The target is the MmcQ-like protein, with this sequence: MTPEKLRAFCLSFNAAVEDFPFNPETSVFKVLGKMFALTNLGARPLTVNLKCDPEDAVRLREEHEGLIIPGYHMNKRHWNTVTVDGQLPDRLVKELIEDSYDLVAAGLPRAERLRLDRA

The starting minibinder has this sequence: SDAKVDIVSKLKGEDAWDAGSFLIGDKAKKAAKEKDPKEKERLFESIVELIRIVYERIPPEDFKDFEAMKSSEFFDEESKKVVREAFEKVAQ

Nothing here has been measured at the bench: the structures and the effects on binding are all computed predictions.

We begin with S21A, in the binder's second helix, and the edit is predicted to be harmless. Binder Ser21 makes a hydrogen bond to the backbone of target His73. Alanine has no hydroxyl to offer and only grazes that histidine, so the bond seems to contribute little. The starting design remains the template, by which we mean the best design so far, on which the next edit is made.

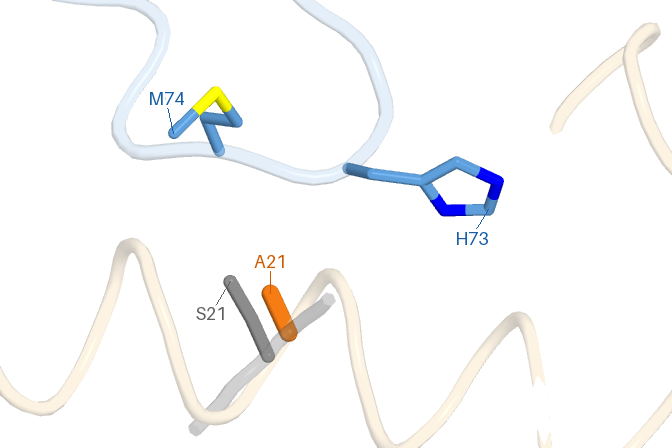
S21A is shown beside target His73 and Met74, with the old side chain in gray, the new one in orange and the target's residues in blue. Each close-up shows one of several predicted models, with close polar atoms joined by dashes; the discussion ignores those that don't recur across predictions.

Further along the same helix, D26N gives a poorer predicted binder. Binder Asp26 rests against target Asn23 and hydrogen-bonds to it. Asparagine is nearly the same shape but has no charge, which suggests that the carboxylate matters. The variant cannot be placed reliably on the target, though, so we cannot say which contacts change.

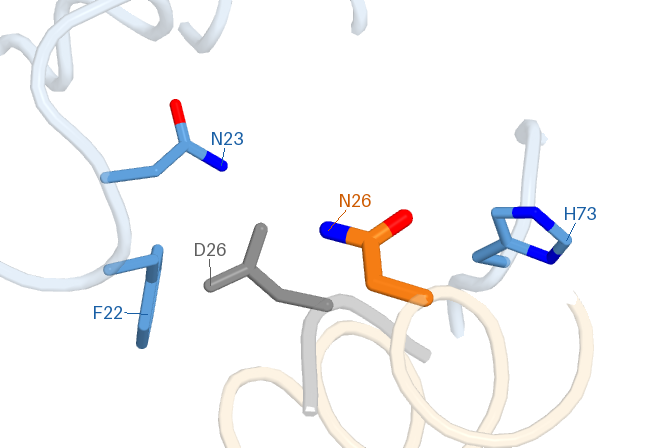
D26N is shown with target Phe22, Asn23 and His73.

With A19T, also in helix 2, the design is level with the template by the score. The methyl group of binder Ala19 lies against target Phe22, whereas the branched, more polar threonine finds no lasting contact. Apparently the interface can spare that small touch. With nothing gained, we keep alanine.

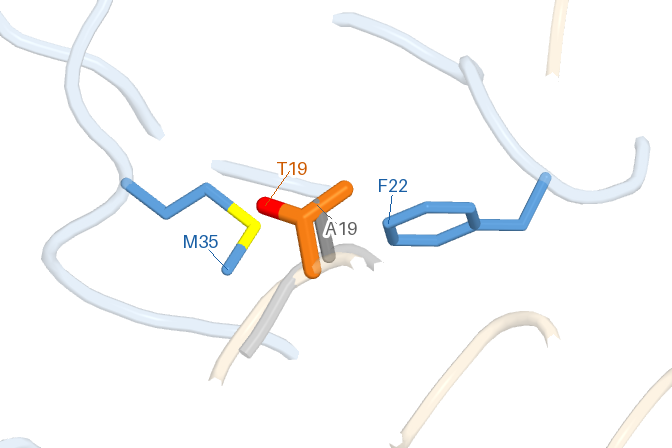
Here is A19T, near target Phe22 and Met35.

A19M puts a longer side chain in the same place, and it is neither a better nor a poorer predicted binder. Methionine keeps the contact with target Phe22 and reaches on to target Pro21 and Met35. Perhaps the cost of fitting in a long, flexible chain offsets the extra nonpolar contact. Touching more of the target does not by itself improve a design.

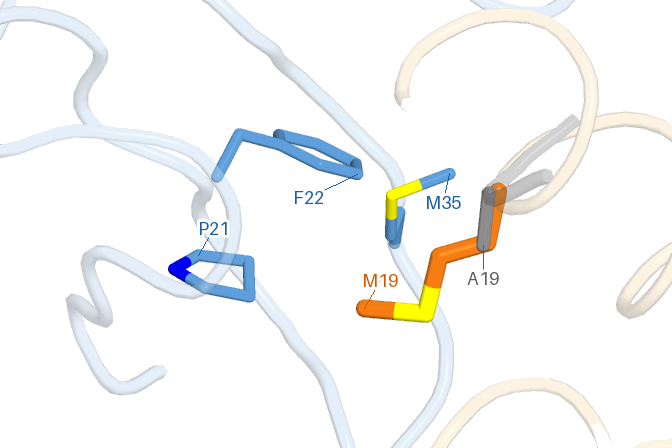
A19M appears with target Pro21, Phe22 and Met35.

Back at binder position 26, D26P is predicted to be harmful. Again we have no trustworthy placement to compare with the aspartate's hold on target Asn23. Proline removes the carboxylate, as asparagine does, and it also lacks the backbone NH that a helix relies on. Either could contribute, and the two trials together argue for keeping Asp26.

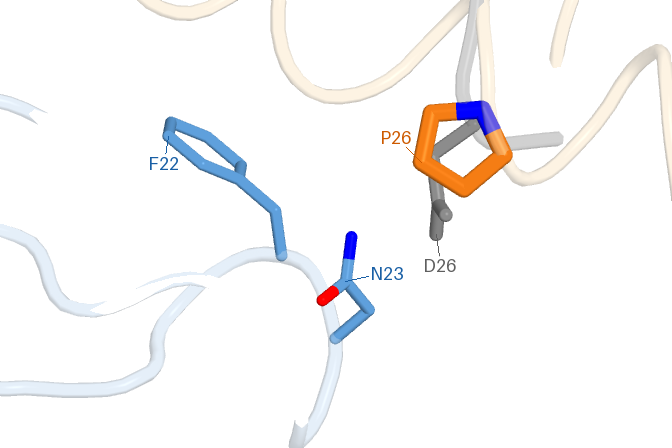
The D26P variant is laid onto the template's pose, next to target Phe22 and Asn23.

Now K29E reverses a charge in helix 2, and the result is a far better predicted binder. Binder Lys29 has no consistent partner on the target, but Glu29 hydrogen-bonds to target Tyr72 and His73. A carboxylate is a good hydrogen-bond acceptor and a lysine side chain is a donor, so a likely explanation is that the edit gives this target loop a polar partner it has been missing.

Other contacts shift too. Binder Phe74 gains contact with target Ile69 and loses it with His73, while binder Glu14 stops leaning on target His78. We carry K29E forward in the new template.

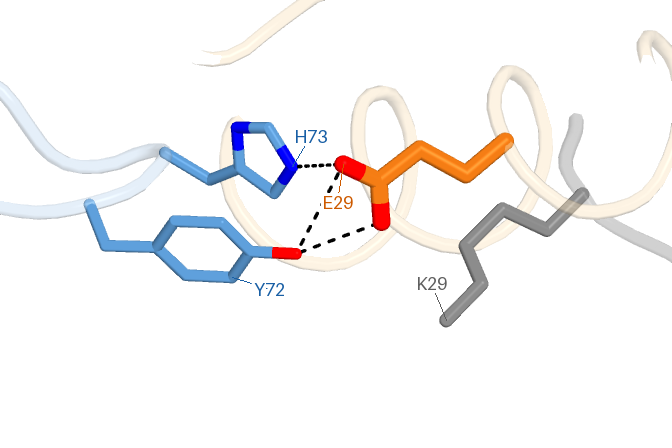
K29E is shown with target Tyr72 and His73.

At that same position, E29V is inferior to the new template by the score. Valine is short and nonpolar, so it cannot make the glutamate's hydrogen bonds to target Tyr72 and His73, and it scarcely reaches the histidine. This supports the idea that, in this template, those bonds are doing useful work. Glu29 stays.

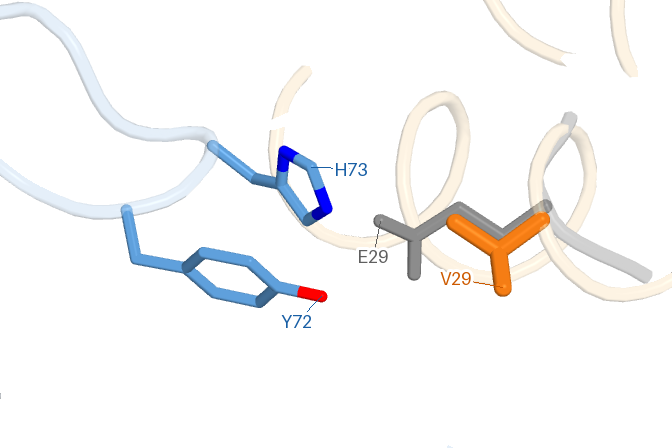
E29V is drawn beside target Tyr72 and His73.

The next trial repeats A19M, now with Glu29 present, and this time it is predicted to be harmful. As before, alanine touches target Phe22, while methionine spreads across target Pro21, Phe22 and Met35. Those contacts do not explain the different outcome. What we can take away is that an edit tolerated in one template may carry a cost in another.

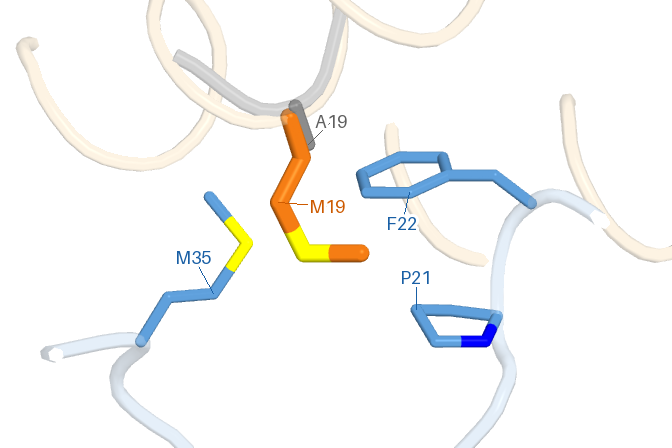
A19M, made on the Glu29 template, is shown with target Pro21, Phe22 and Met35.

W17F exchanges one aromatic residue of helix 2 for another, and it is predicted to be helpful. Binder Trp17 sits against target Asn75, and so does Phe17. The smaller ring may fit more easily beside that loop, but the partner is unchanged and the contacts give no clear reason for the gain. Phe17 joins Glu29 in the template.

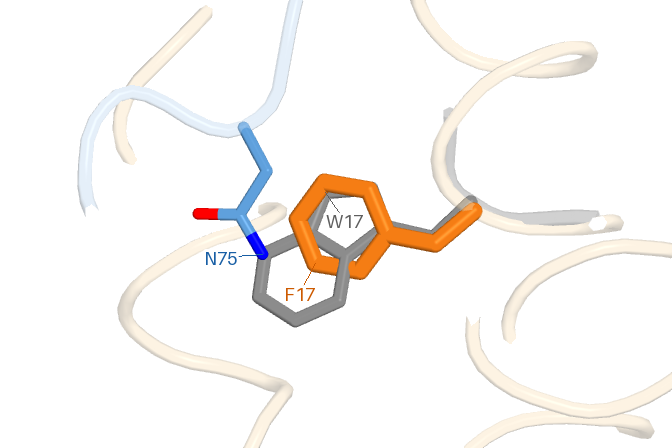
W17F is shown next to target Asn75.

We move to a loop of the binder for F74D, which is superior by the score. Binder Phe74 lies against target Ile69 and Tyr72. Aspartate gives up Ile69, but it nestles against target Tyr72 and His73, hydrogen-bonds to both the backbone and the side chain of His73, and forms a salt bridge with target Lys76. Meanwhile binder Glu29 settles against His73, and binder Phe22 loses its contact with target Tyr72.

Notice that this stretch of the target offers hydrogen-bond donors and a positive charge. That is probably why a small acid suits it better than a hydrophobic ring. The template now carries K29E, W17F and F74D.

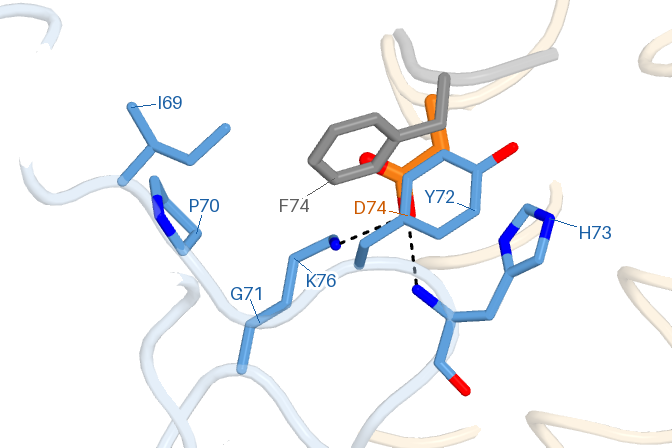
F74D is shown with target Ile69, Pro70, Gly71, Tyr72, His73 and Lys76.

Over in helix 1, K4A makes no real difference by the score. In the template, binder Lys4 lies against target Phe22. Alanine only brushes target Pro21 and Phe22, and the binder's own Phe22 no longer presses on target His73. Neither loss seems to cost much, but there is no gain either, so the template stands.

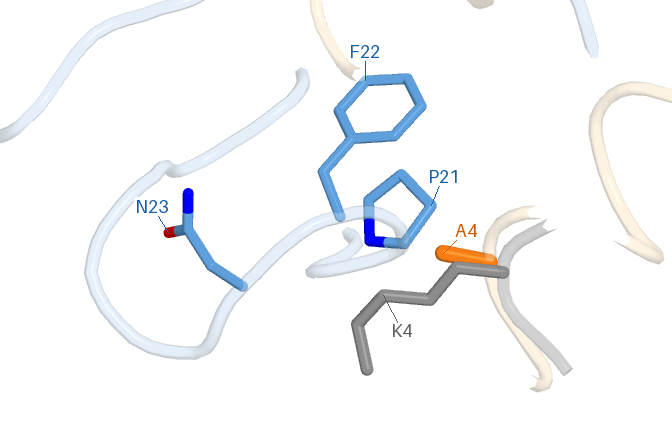
K4A is drawn near target Pro21, Phe22 and Asn23.

S21A returns on the current template and is again predicted to be harmless. The hydrogen bond from binder Ser21 to the backbone of target His73 disappears, leaving alanine in faint contact. Seeing this in two templates strengthens the inference that the hydroxyl is dispensable, perhaps because water serves it about as well as the target does. The edit is not carried forward.

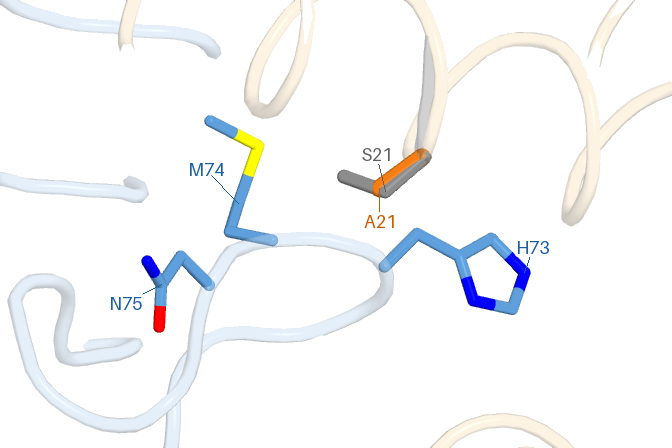
S21A appears with target His73, Met74 and Asn75.

K4L, back in helix 1, is about as good a predicted binder as the template. Leucine takes over the lysine's contact with target Phe22. Elsewhere, binder Phe22 eases off target His73, and binder Asp26 loses its hydrogen bond to target Asn23. We keep Lys4, although neither charge nor size seems critical there. The trial also cautions us against explaining the preference for Asp26 by its hydrogen bond alone.

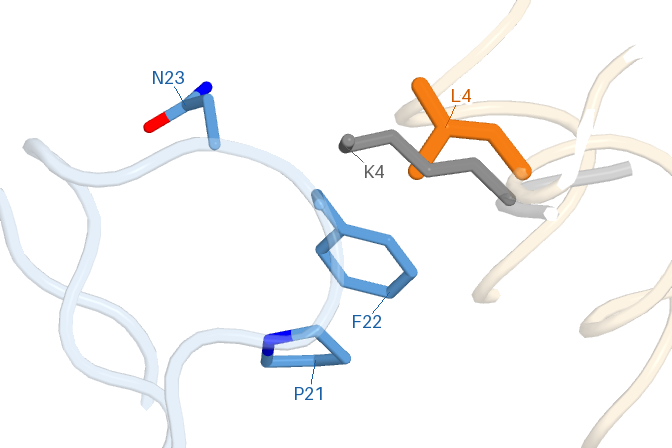
K4L is shown beside target Pro21, Phe22 and Asn23.

F75W enlarges the ring next to Asp74 in the binder's loop, and it yields a poorer predicted binder. Both phenylalanine and tryptophan lie against target His73. With tryptophan, however, binder Asp74 no longer nestles against that histidine, and binder Ser21 loses its bond to the histidine's backbone. We have seen that the serine's bond can go without penalty, so these losses may be signs of a crowded fit more than causes in themselves. Phe75 stays.

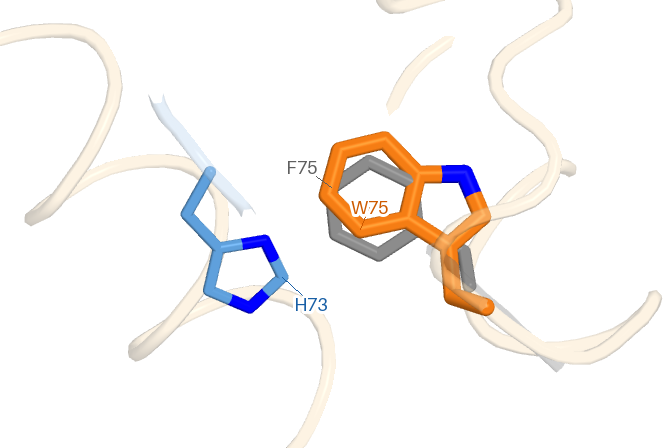
F75W is drawn with target His73.

In the middle of helix 2, F22S is predicted to be very harmful. Binder Phe22 fits among target Phe22, Thr26, Leu38, His73 and Met74, and its backbone hydrogen-bonds to the backbone of His73. Serine keeps that backbone bond, but of the packing only the contact with target Phe22 survives. The damage therefore most likely comes from losing the ring, which fills a largely nonpolar pocket that a small polar side chain cannot. The template keeps its phenylalanine.

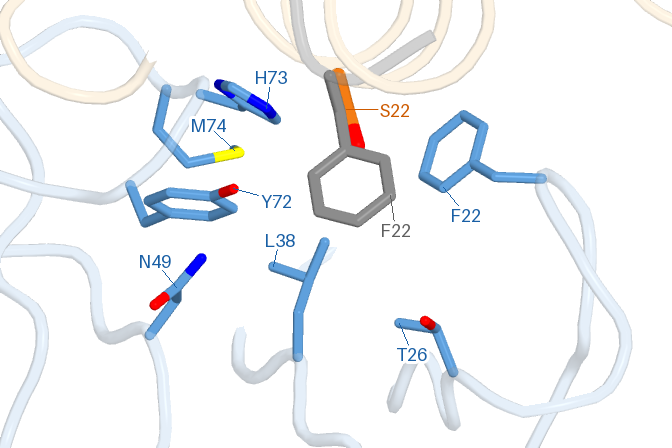
F22S is shown among target Phe22, Thr26, Leu38, Asn49, Tyr72, His73 and Met74.

E29V is tried again, now alongside Phe17 and Asp74, and here it is predicted to be harmless. Binder Glu29 hydrogen-bonds to target Tyr72 and His73 and rests on the histidine, while valine merely skims both. Binder Asp74 also loses its close packing with His73. So why does the earlier penalty vanish? One plausible reading is that Asp74 now supplies polar bonds to the same target loop, making the glutamate less necessary. The templates also differ at position 17, so that remains an inference. Glu29 is retained.

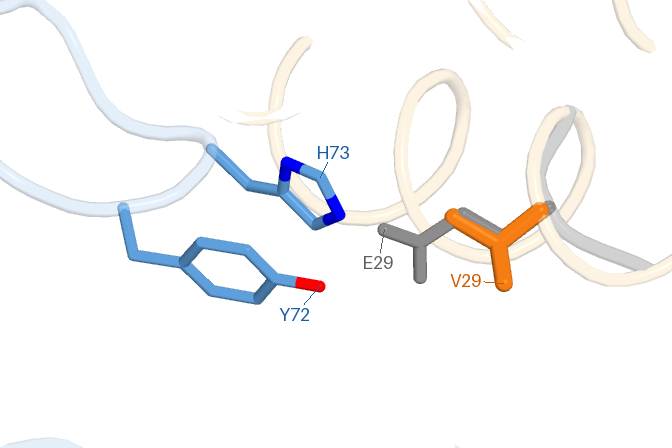
E29V, made on the template with Phe17 and Asp74, is shown beside target Tyr72 and His73.

Near the start of helix 2, E14I is inferior by the score. Binder Glu14, which pairs with target His78 in the starting design, forms a salt bridge with target Lys51 in this template. Isoleucine makes only glancing contact with target Lys51, Asn75 and His78. The likely cost is a lost charge pair, with a hydrophobic side chain left in polar surroundings. The edit is dropped.

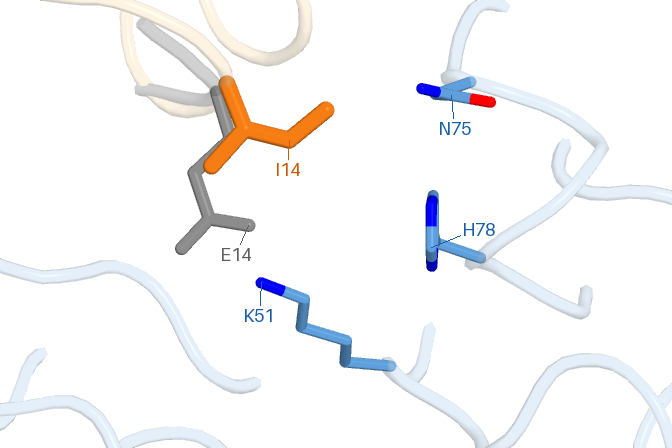
E14I is drawn with target Lys51, Asn75 and His78.

The best design overall, then, carries W17F, K29E and F74D. It is a far better predicted binder than the starting design, and its interface is modelled with confidence.

Here is its sequence: SDAKVDIVSKLKGEDAFDAGSFLIGDKAEKAAKEKDPKEKERLFESIVELIRIVYERIPPEDFKDFEAMKSSEDFDEESKKVVREAFEKVAQ

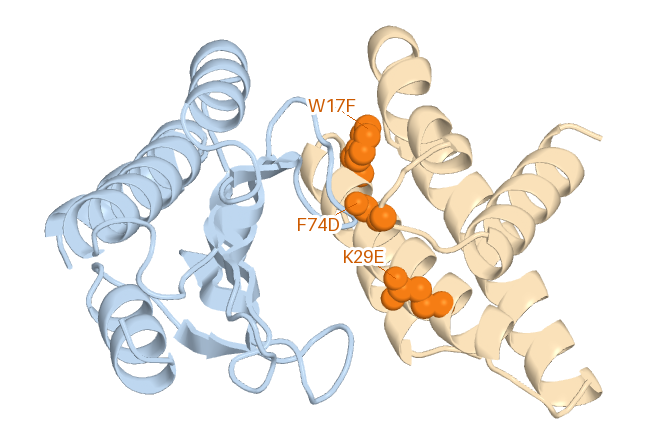
The whole final complex is shown with the target in pale blue, the binder in pale orange and the side chains changed by W17F, K29E and F74D as orange spheres.

So what does this target want from a binder? The predictions favor a hydrophobic center with acidic residues around it. At the center is binder Phe22, whose ring fills the pocket around target Phe22, Leu38 and Met74. The target loop bearing Tyr72, His73 and Lys76 favors carboxylates, supplied by binder Glu29 and Asp74, although the glutamate appears replaceable in the final design. Acids are also preferred at binder position 14, facing target Lys51, and position 26, facing target Asn23. At binder positions 17 and 75, against target Asn75 and His73 respectively, phenylalanine is favored over tryptophan.

The final model also pairs binder Asp15 with target Lys34, binder Asp65 with target Arg77, binder Asp18 with target Met74 and Trp79, and binder Leu23 with target Phe22, though no trial tests their importance. Binder positions 4 and 21 tolerate the edits tried, and position 19 is safest kept small.

The predictions advise against a small polar residue at binder position 22, a hydrophobic replacement for the acid at 14, asparagine or proline at 26, methionine at 19 and tryptophan at 17 or 75.